Side-chain substitutions in a nanobody against a putative prefoldin subunit

The target is the putative prefoldin subunit alpha of Aquifex aeolicus.

Target sequence: MAEEKKEVQKTPEQKMDELNRQLRGYMANIEALRAEISVINQSITDLRTAEATLRSLKELGKGKEVLIPVGATAQIKAKSEGVDEVIMSIGTGISAVMSYDEAVDRIRKEIAALEALRRALEEAIADLYNKIEELLEEVRKVGQEEAKK

Starting nanobody, numbered sequentially along the chain: QVQLQESGGGLVQAGGSLRLSCTTSGRTSSIKVMSWFRQAPGEEREFVGAILVQYGTTYYADSVKGRFTISRDNAKNTFYLQMNSLKTEDTAVYYCAADLSISAGIFADSYDYWGQGTQVTVSS

Predicted starting complex, target first:
Amino acid sequence: MAEEKKEVQKTPEQKMDELNRQLRGYMANIEALRAEISVINQSITDLRTAEATLRSLKELGKGKEVLIPVGATAQIKAKSEGVDEVIMSIGTGISAVMSYDEAVDRIRKEIAALEALRRALEEAIADLYNKIEELLEEVRKVGQEEAKK
Amino acid sequence: QVQLQESGGGLVQAGGSLRLSCTTSGRTSSIKVMSWFRQAPGEEREFVGAILVQYGTTYYADSVKGRFTISRDNAKNTFYLQMNSLKTEDTAVYYCAADLSISAGIFADSYDYWGQGTQVTVSS
Repeated sequence: MAEEKKEVQKTPEQKMDELNRQLRGYMANIEALRAEISVINQSITDLRTAEATLRSLKELGKGKEVLIPVGATAQIKAKSEGVDEVIMSIGTGISAVMSYDEAVDRIRKEIAALEALRRALEEAIADLYNKIEELLEEVRKVGQEEAKK
Repeated sequence: QVQLQESGGGLVQAGGSLRLSCTTSGRTSSIKVMSWFRQAPGEEREFVGAILVQYGTTYYADSVKGRFTISRDNAKNTFYLQMNSLKTEDTAVYYCAADLSISAGIFADSYDYWGQGTQVTVSS
């Protein structure tokens, strides 16, 4: 038989090992992206709670009794000074004073941008699942080739 | 380290278009997220949009969605912000920012690397 030009060929075991490494890599990436989505979901929940609390305090009015949490198990009574001014964290340990409307608008914008980030991560996960499907088909082909021997 | 440099800013009429470039150098293969922020006078930096570098997926602030597009050119280590249908409220200094983790998200204080900024002025 004439010797054809040969690429460096991997054994079936070497091919399967490479496919399994790629599969584990895609799976690890999916889990990392899911962990990021979980953090984003918590951030959205915290922002929605802040917006709802600001709205309730505005409706309640200045000078009214509120309960302030102390850790996880206790609360104390206090009087609200109202929400005409809201102290908002703006990053790097810095806070800004803004009006109620400005604060709510900022919270809503942050939620919308986090929702956009979450969608982008979900798209990345979907793309990884497509790559896994392609990889699983390659694994099946390697198994079929071995069965013909 | 990573170094970033914006270019392409300038004066443009409302309704017009402009493309900004962010050229990267240094350990550029480590960048996981590339973002654009903007800052108008007297305002804090505002998230504009980002690309998840490994995956190519993009996300944007609602105020620019549908008008702005982020892309990259790996051959030139360059990211682009294509700005269409510009409005006077888009006037700001535009910054690119990079982080080595996906968790940087939309918050400026999560980004480790920043460019110097490029001015965009949209006239009516």

All structures and binding outcomes here are computed, not measured.

The first variant changes binder Thr57 to Asn in CDR2 and Ile106 to Val in CDR3, and is predicted to bind better than the starting design. Thr57 contacts target Ala120 and Glu123 and hydrogen-bonds to the Ala120 backbone, whereas Asn57 rests against target Ala124. The smaller Val106 retains target Ala113 and Leu114. These contacts do not explain the gain or assign it to either substitution. The variant becomes the incumbent, the best design so far, on which the next is built.

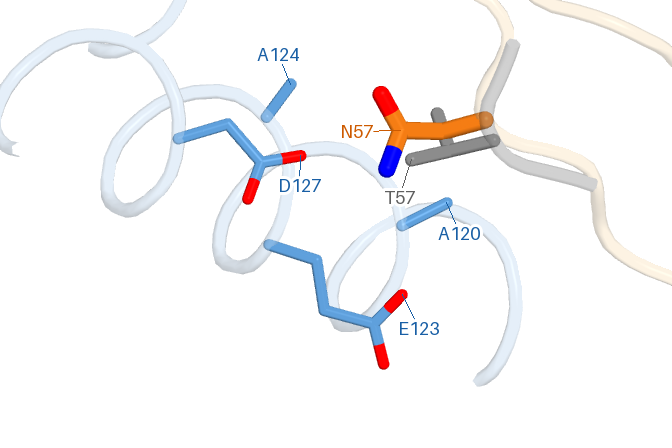
Binder Thr57 to Asn, with the old side chain in gray, the new in orange, and target Ala120, Glu123, Ala124 and Asp127 in blue. Throughout, dashed lines are the polar contacts of just the one model drawn; the text counts only contacts that most of the models share.

With Phe107 to Tyr and Ala108 to Pro in CDR3, the nanobody is modelled as probably a worse binder than the incumbent. Tyr107 keeps target Glu110 but loses Leu114, and position 108 makes no lasting contact in either form. Binder Phe47 and Asp109 also lose their packing against target Ala113 and Gly91, respectively. The added hydroxyl may suit the site poorly, or proline may distort the loop.

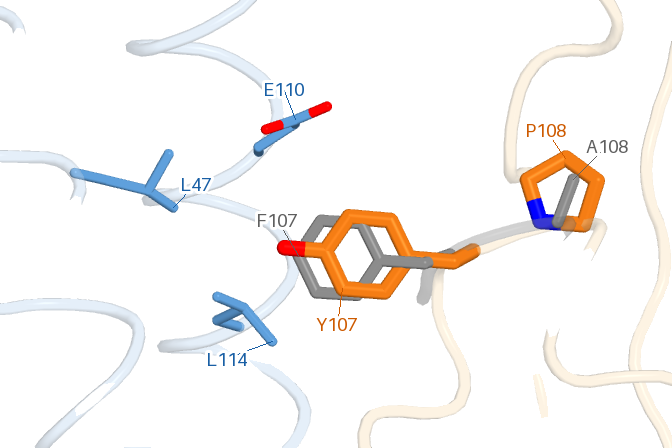
Binder Phe107 to Tyr and Ala108 to Pro, with target Leu47, Glu110 and Leu114.

Benchmarked against the incumbent, the Asn57 to Arg variant ranks slightly higher for predicted binding. Arginine keeps the contact with target Ala124, lies against Glu123 and forms salt bridges with Glu123 and Asp127. A long, positive side chain plausibly complements this acidic stretch of helix, and Arg57 is carried forward.

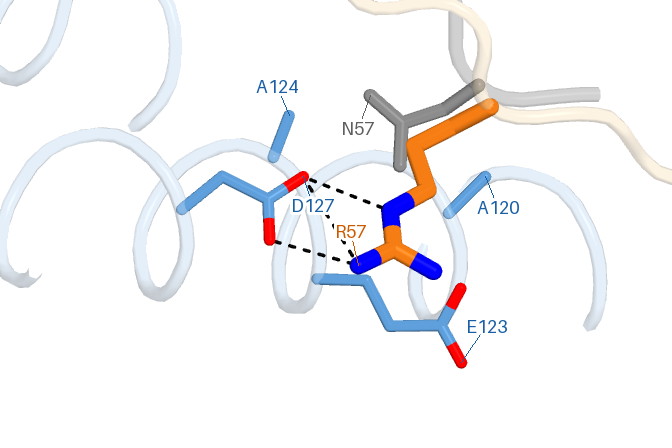
Binder Asn57 to Arg, with target Ala120, Glu123, Ala124 and Asp127.

Combining Arg57 to Met with Tyr59 to Leu in CDR2 produces far looser computed binding. In the incumbent, Arg57 supplies the salt bridges and Tyr59 covers target Ala116, Leu117 and Ala120. The variant cannot be placed reliably on the target, so its contacts are unknown. Losing the charge, the aromatic ring or both could be responsible.

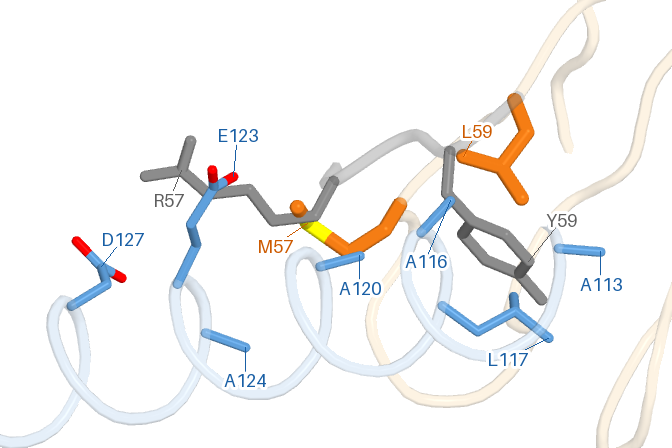
Binder Arg57 to Met and Tyr59 to Leu, with target Ala116, Leu117, Ala120, Glu123 and Asp127.

Arg57 to Thr with Phe107 to Ser in the binder is expected to lower affinity. Threonine recovers its hydrogen bond to the backbone of target Ala120 but gives up the salt bridges. Serine makes no stable contact where phenylalanine meets target Glu110 and Leu114. That lost nonpolar surface is a likely cost, although the two effects are not separated.

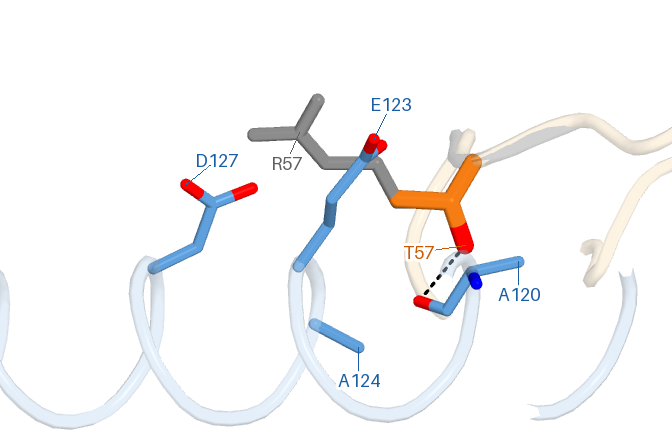
Binder Arg57 to Thr, with target Ala120, Glu123, Ala124 and Asp127.

Asp109 to Asn in CDR3 counts as neutral for predicted binding. The amide stays against target Gly91 but loses the hydrogen bond to the Thr92 backbone, and binder Glu44 leaves target Ile90. Neither that bond nor the negative charge at position 109 appears essential. The incumbent is retained.

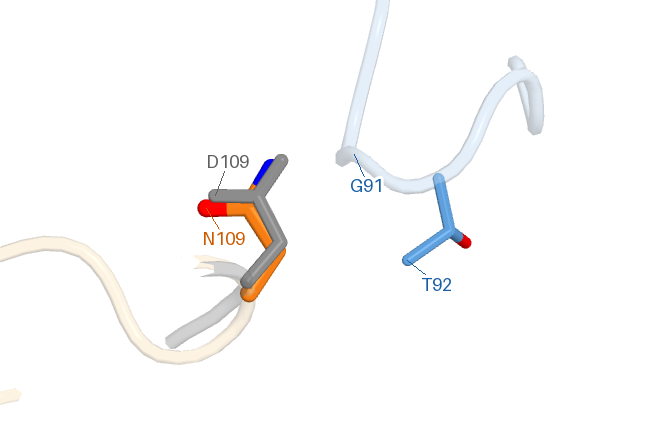
Binder Asp109 to Asn, with target Gly91 and Thr92.

Changing Tyr59 to Ile alone makes the nanobody bind far worse in the predictions. No dependable bound arrangement emerges to compare with tyrosine's packing on target Ala116, Leu117 and Ala120. A flat ring may cover this alanine-rich surface in a way that a short, branched side chain cannot. This suggests that Leu59 also contributed to the earlier large loss.

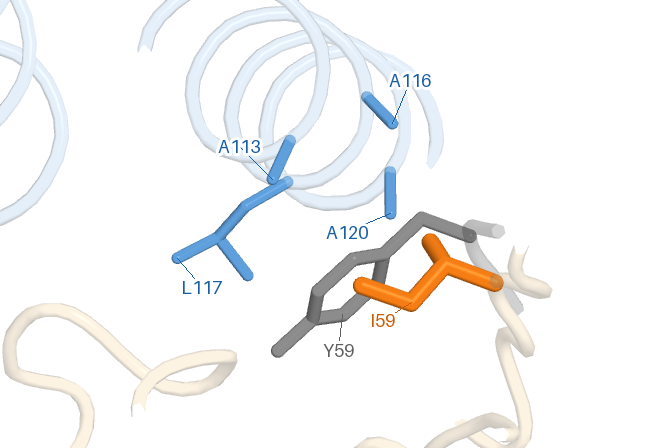
Binder Tyr59 to Ile, with target Ala113, Ala116, Leu117 and Ala120.

The CDR2 variant Tyr55 to Trp is modelled as a slightly worse binder than the incumbent. Tryptophan keeps target Leu33, Ala124 and Leu128 and adds Asn29, but binder Arg57 loses its contact with target Ala124. The larger ring may gain its reach at a neighbor's expense.

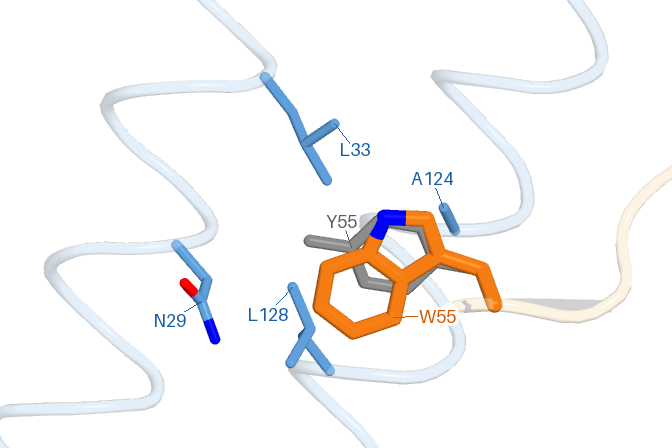
Binder Tyr55 to Trp, with target Asn29, Leu33, Ala124 and Leu128.

Against the incumbent, Gly105 to Ala with Asp109 to Glu in CDR3 ranks higher for predicted binding. Position 105 only grazes target Leu117 before and after, while Glu109 keeps target Gly91 without the hydrogen bond to Thr92. The new contacts arise elsewhere, as binder Ile102 meets target Leu121 and binder Ser103 meets target Val39. Meanwhile, binder Glu44 and Phe47 release target Ile90 and Ala113. CDR3 may settle differently, perhaps because alanine restricts its backbone, but neither substitution is tested alone. Both are carried forward.

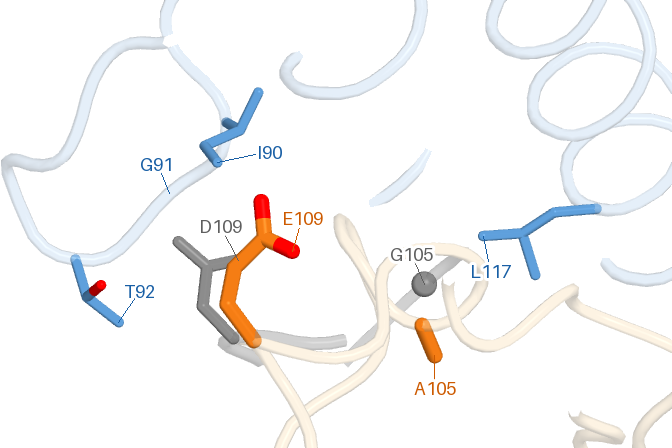
Binder Gly105 to Ala and Asp109 to Glu, with target Ile90, Gly91, Thr92 and Leu117.

Ile102 to Leu with Glu109 to Ile, both in CDR3, produces looser computed binding. Ile102 sits against target Glu36 and Leu121, whereas leucine only brushes Leu33 and Glu36. Binder Ser103 loses target Val39, and its backbone hydrogen bond to target Glu36 passes to binder Ala104. Ile109 adds target Thr92 to its Gly91 contact, so weaker packing around position 102 seems the likelier cause.

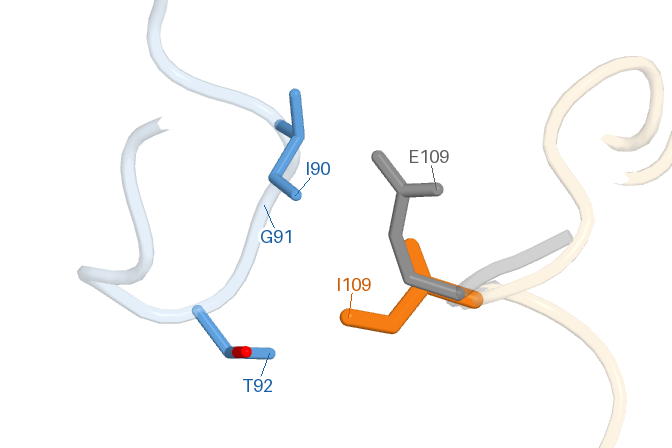
Binder Glu109 to Ile, with target Ile90, Gly91 and Thr92.

Leu52 to Trp with Tyr55 to Val in CDR2 is expected to lower affinity sharply. In the incumbent, Leu52 fits against target Ala120 and Leu121, and Tyr55 spans target Leu33, Ala124 and Leu128. The variant's placement is too uncertain to describe. Tryptophan may crowd the first site, or valine may be too short for the second.

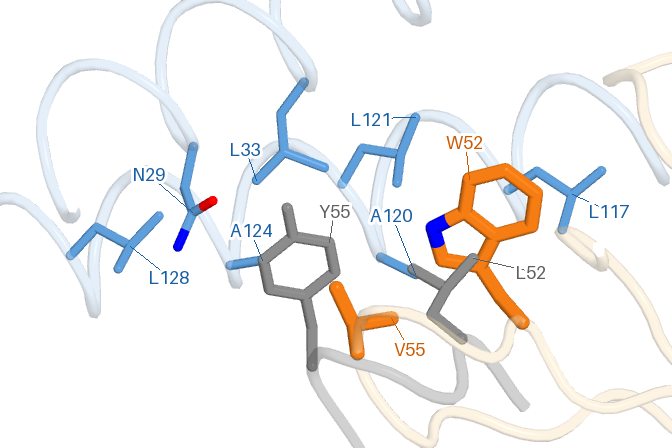
Binder Leu52 to Trp and Tyr55 to Val, with target Leu33, Ala120, Leu121, Ala124 and Leu128.

Returning binder Arg57 to Asn proves neutral for predicted binding. Asparagine keeps target Ala120 and Ala124 but loses the packing on Glu123 and both salt bridges. Binder Glu44 and Phe47 regain target Ile90 and Ala113, and binder Ser103 gains a hydrogen bond to target Glu36. These gains may compensate, or the salt bridges may be worth little, consistent with arginine's slight earlier advantage. Arg57 stays.

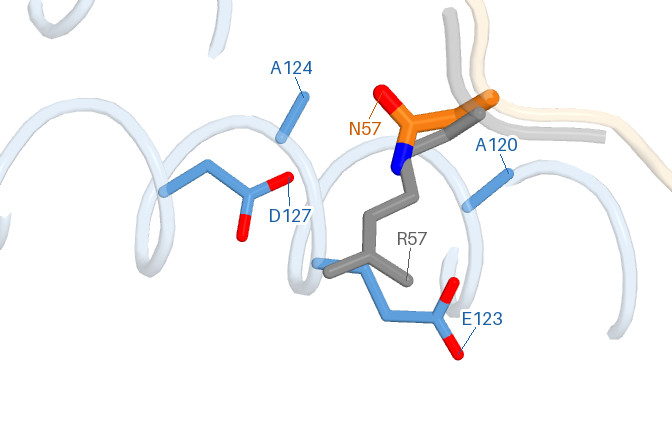
Binder Arg57 to Asn, with target Ala120, Glu123, Ala124 and Asp127.

With Thr58 to Phe in CDR2, the nanobody is predicted to bind no differently. Either residue scarcely reaches target Ala120, which may explain the tolerance. Elsewhere, binder Glu44 trades its salt bridge with target Arg106 for contact with Ile90, binder Ser103 engages target Glu36 more fully, and binder Arg57 loses target Ala120. Thr58 is retained.

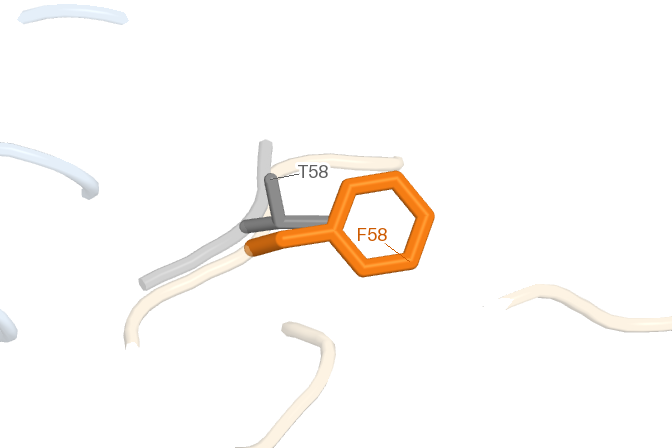
Binder Thr58 to Phe, with no target residue near enough to be drawn.

The Tyr59 to Trp variant is modelled as a worse binder than the incumbent. Both rings touch target Ala116, Leu117 and Ala120, so the contacts do not explain the difference. The penalty is smaller than for isoleucine, suggesting that an aromatic ring helps and that tyrosine has the more suitable shape.

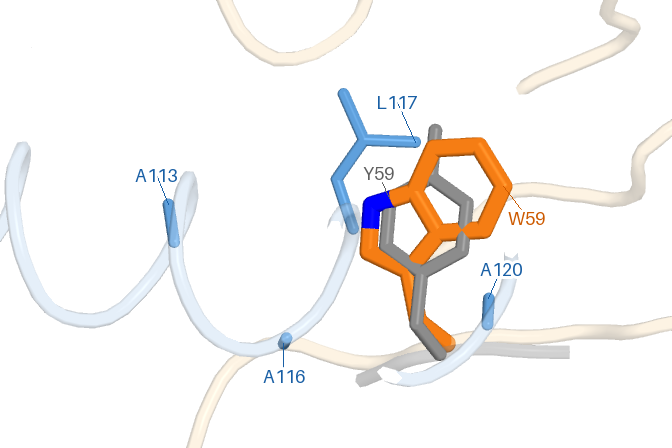
Binder Tyr59 to Trp, with target Ala113, Ala116, Leu117 and Ala120.

Compared with the incumbent, the Tyr55 to Gln variant ranks about equally for predicted binding. Glutamine keeps target Leu33 and Ala124 but loses Leu128, while binder Phe47 regains target Ala113. Position 55 apparently does not require a ring, though the incumbent keeps its tyrosine.

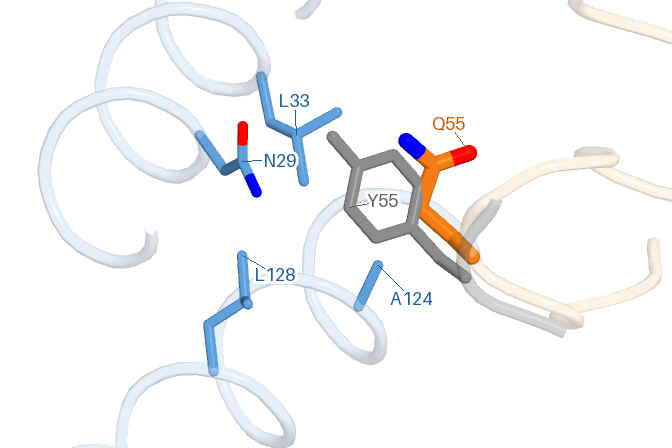
Binder Tyr55 to Gln, with target Asn29, Leu33, Ala124 and Leu128.

Glu109 to His in the binder produces slightly tighter computed binding. Both side chains rest against Gly91 in a target strand, leaving the small gain unexplained by contacts. His109 is carried forward.

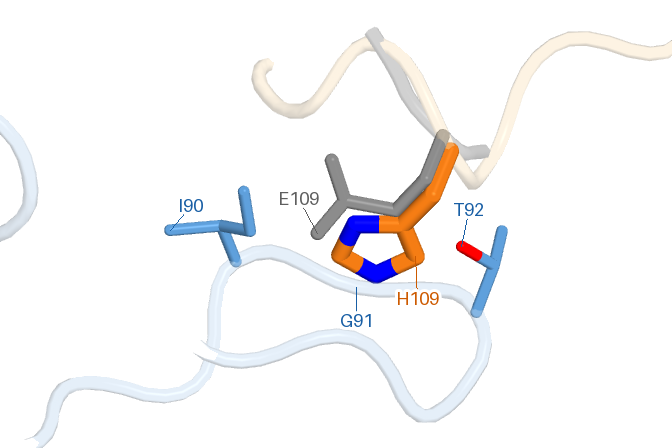
Binder Glu109 to His, with target Ile90, Gly91 and Thr92.

This variant is the best overall. It carries Thr57 to Arg, Gly105 to Ala, Ile106 to Val and Asp109 to His, has a confidently modelled interface, and is predicted to bind far better than the starting design.

Final sequence: QVQLQESGGGLVQAGGSLRLSCTTSGRTSSIKVMSWFRQAPGEEREFVGAILVQYGRTYYADSVKGRFTISRDNAKNTFYLQMNSLKTEDTAVYYCAADLSISAAVFAHSYDYWGQGTQVTVSS

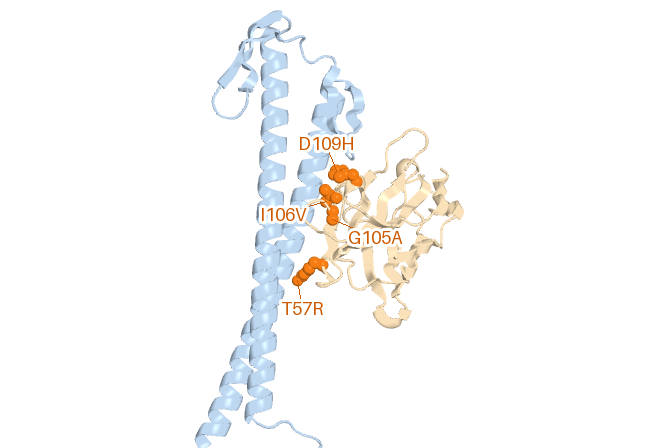
The final complex, with the target in pale blue, the binder in pale orange and side chains that differ from the start as orange spheres.

The predictions favor a binder that covers the alanine- and leucine-rich helical face from target Ala113 to Ala124. The clearest preference is for tyrosine at binder position 59. Binder Leu52, Ile102, Val106 and Phe107 supply further nonpolar packing, although the evidence for each comes from paired substitutions, as does that for Ala105. Position 55 accepts tyrosine or glutamine. Arginine at 57 complements target Glu123 and Asp127 with at most a slight advantage over asparagine, and position 109 needs no negative charge, with histidine slightly ahead of glutamate.

The predictions disfavor isoleucine or tryptophan at binder position 59 and, mildly, tryptophan at 55. They also disfavor the pairs Met57 with Leu59, Trp52 with Val55, Thr57 with Ser107, Leu102 with Ile109, and probably Tyr107 with Pro108. On this surface, side-chain fit appears to count for more than added bulk.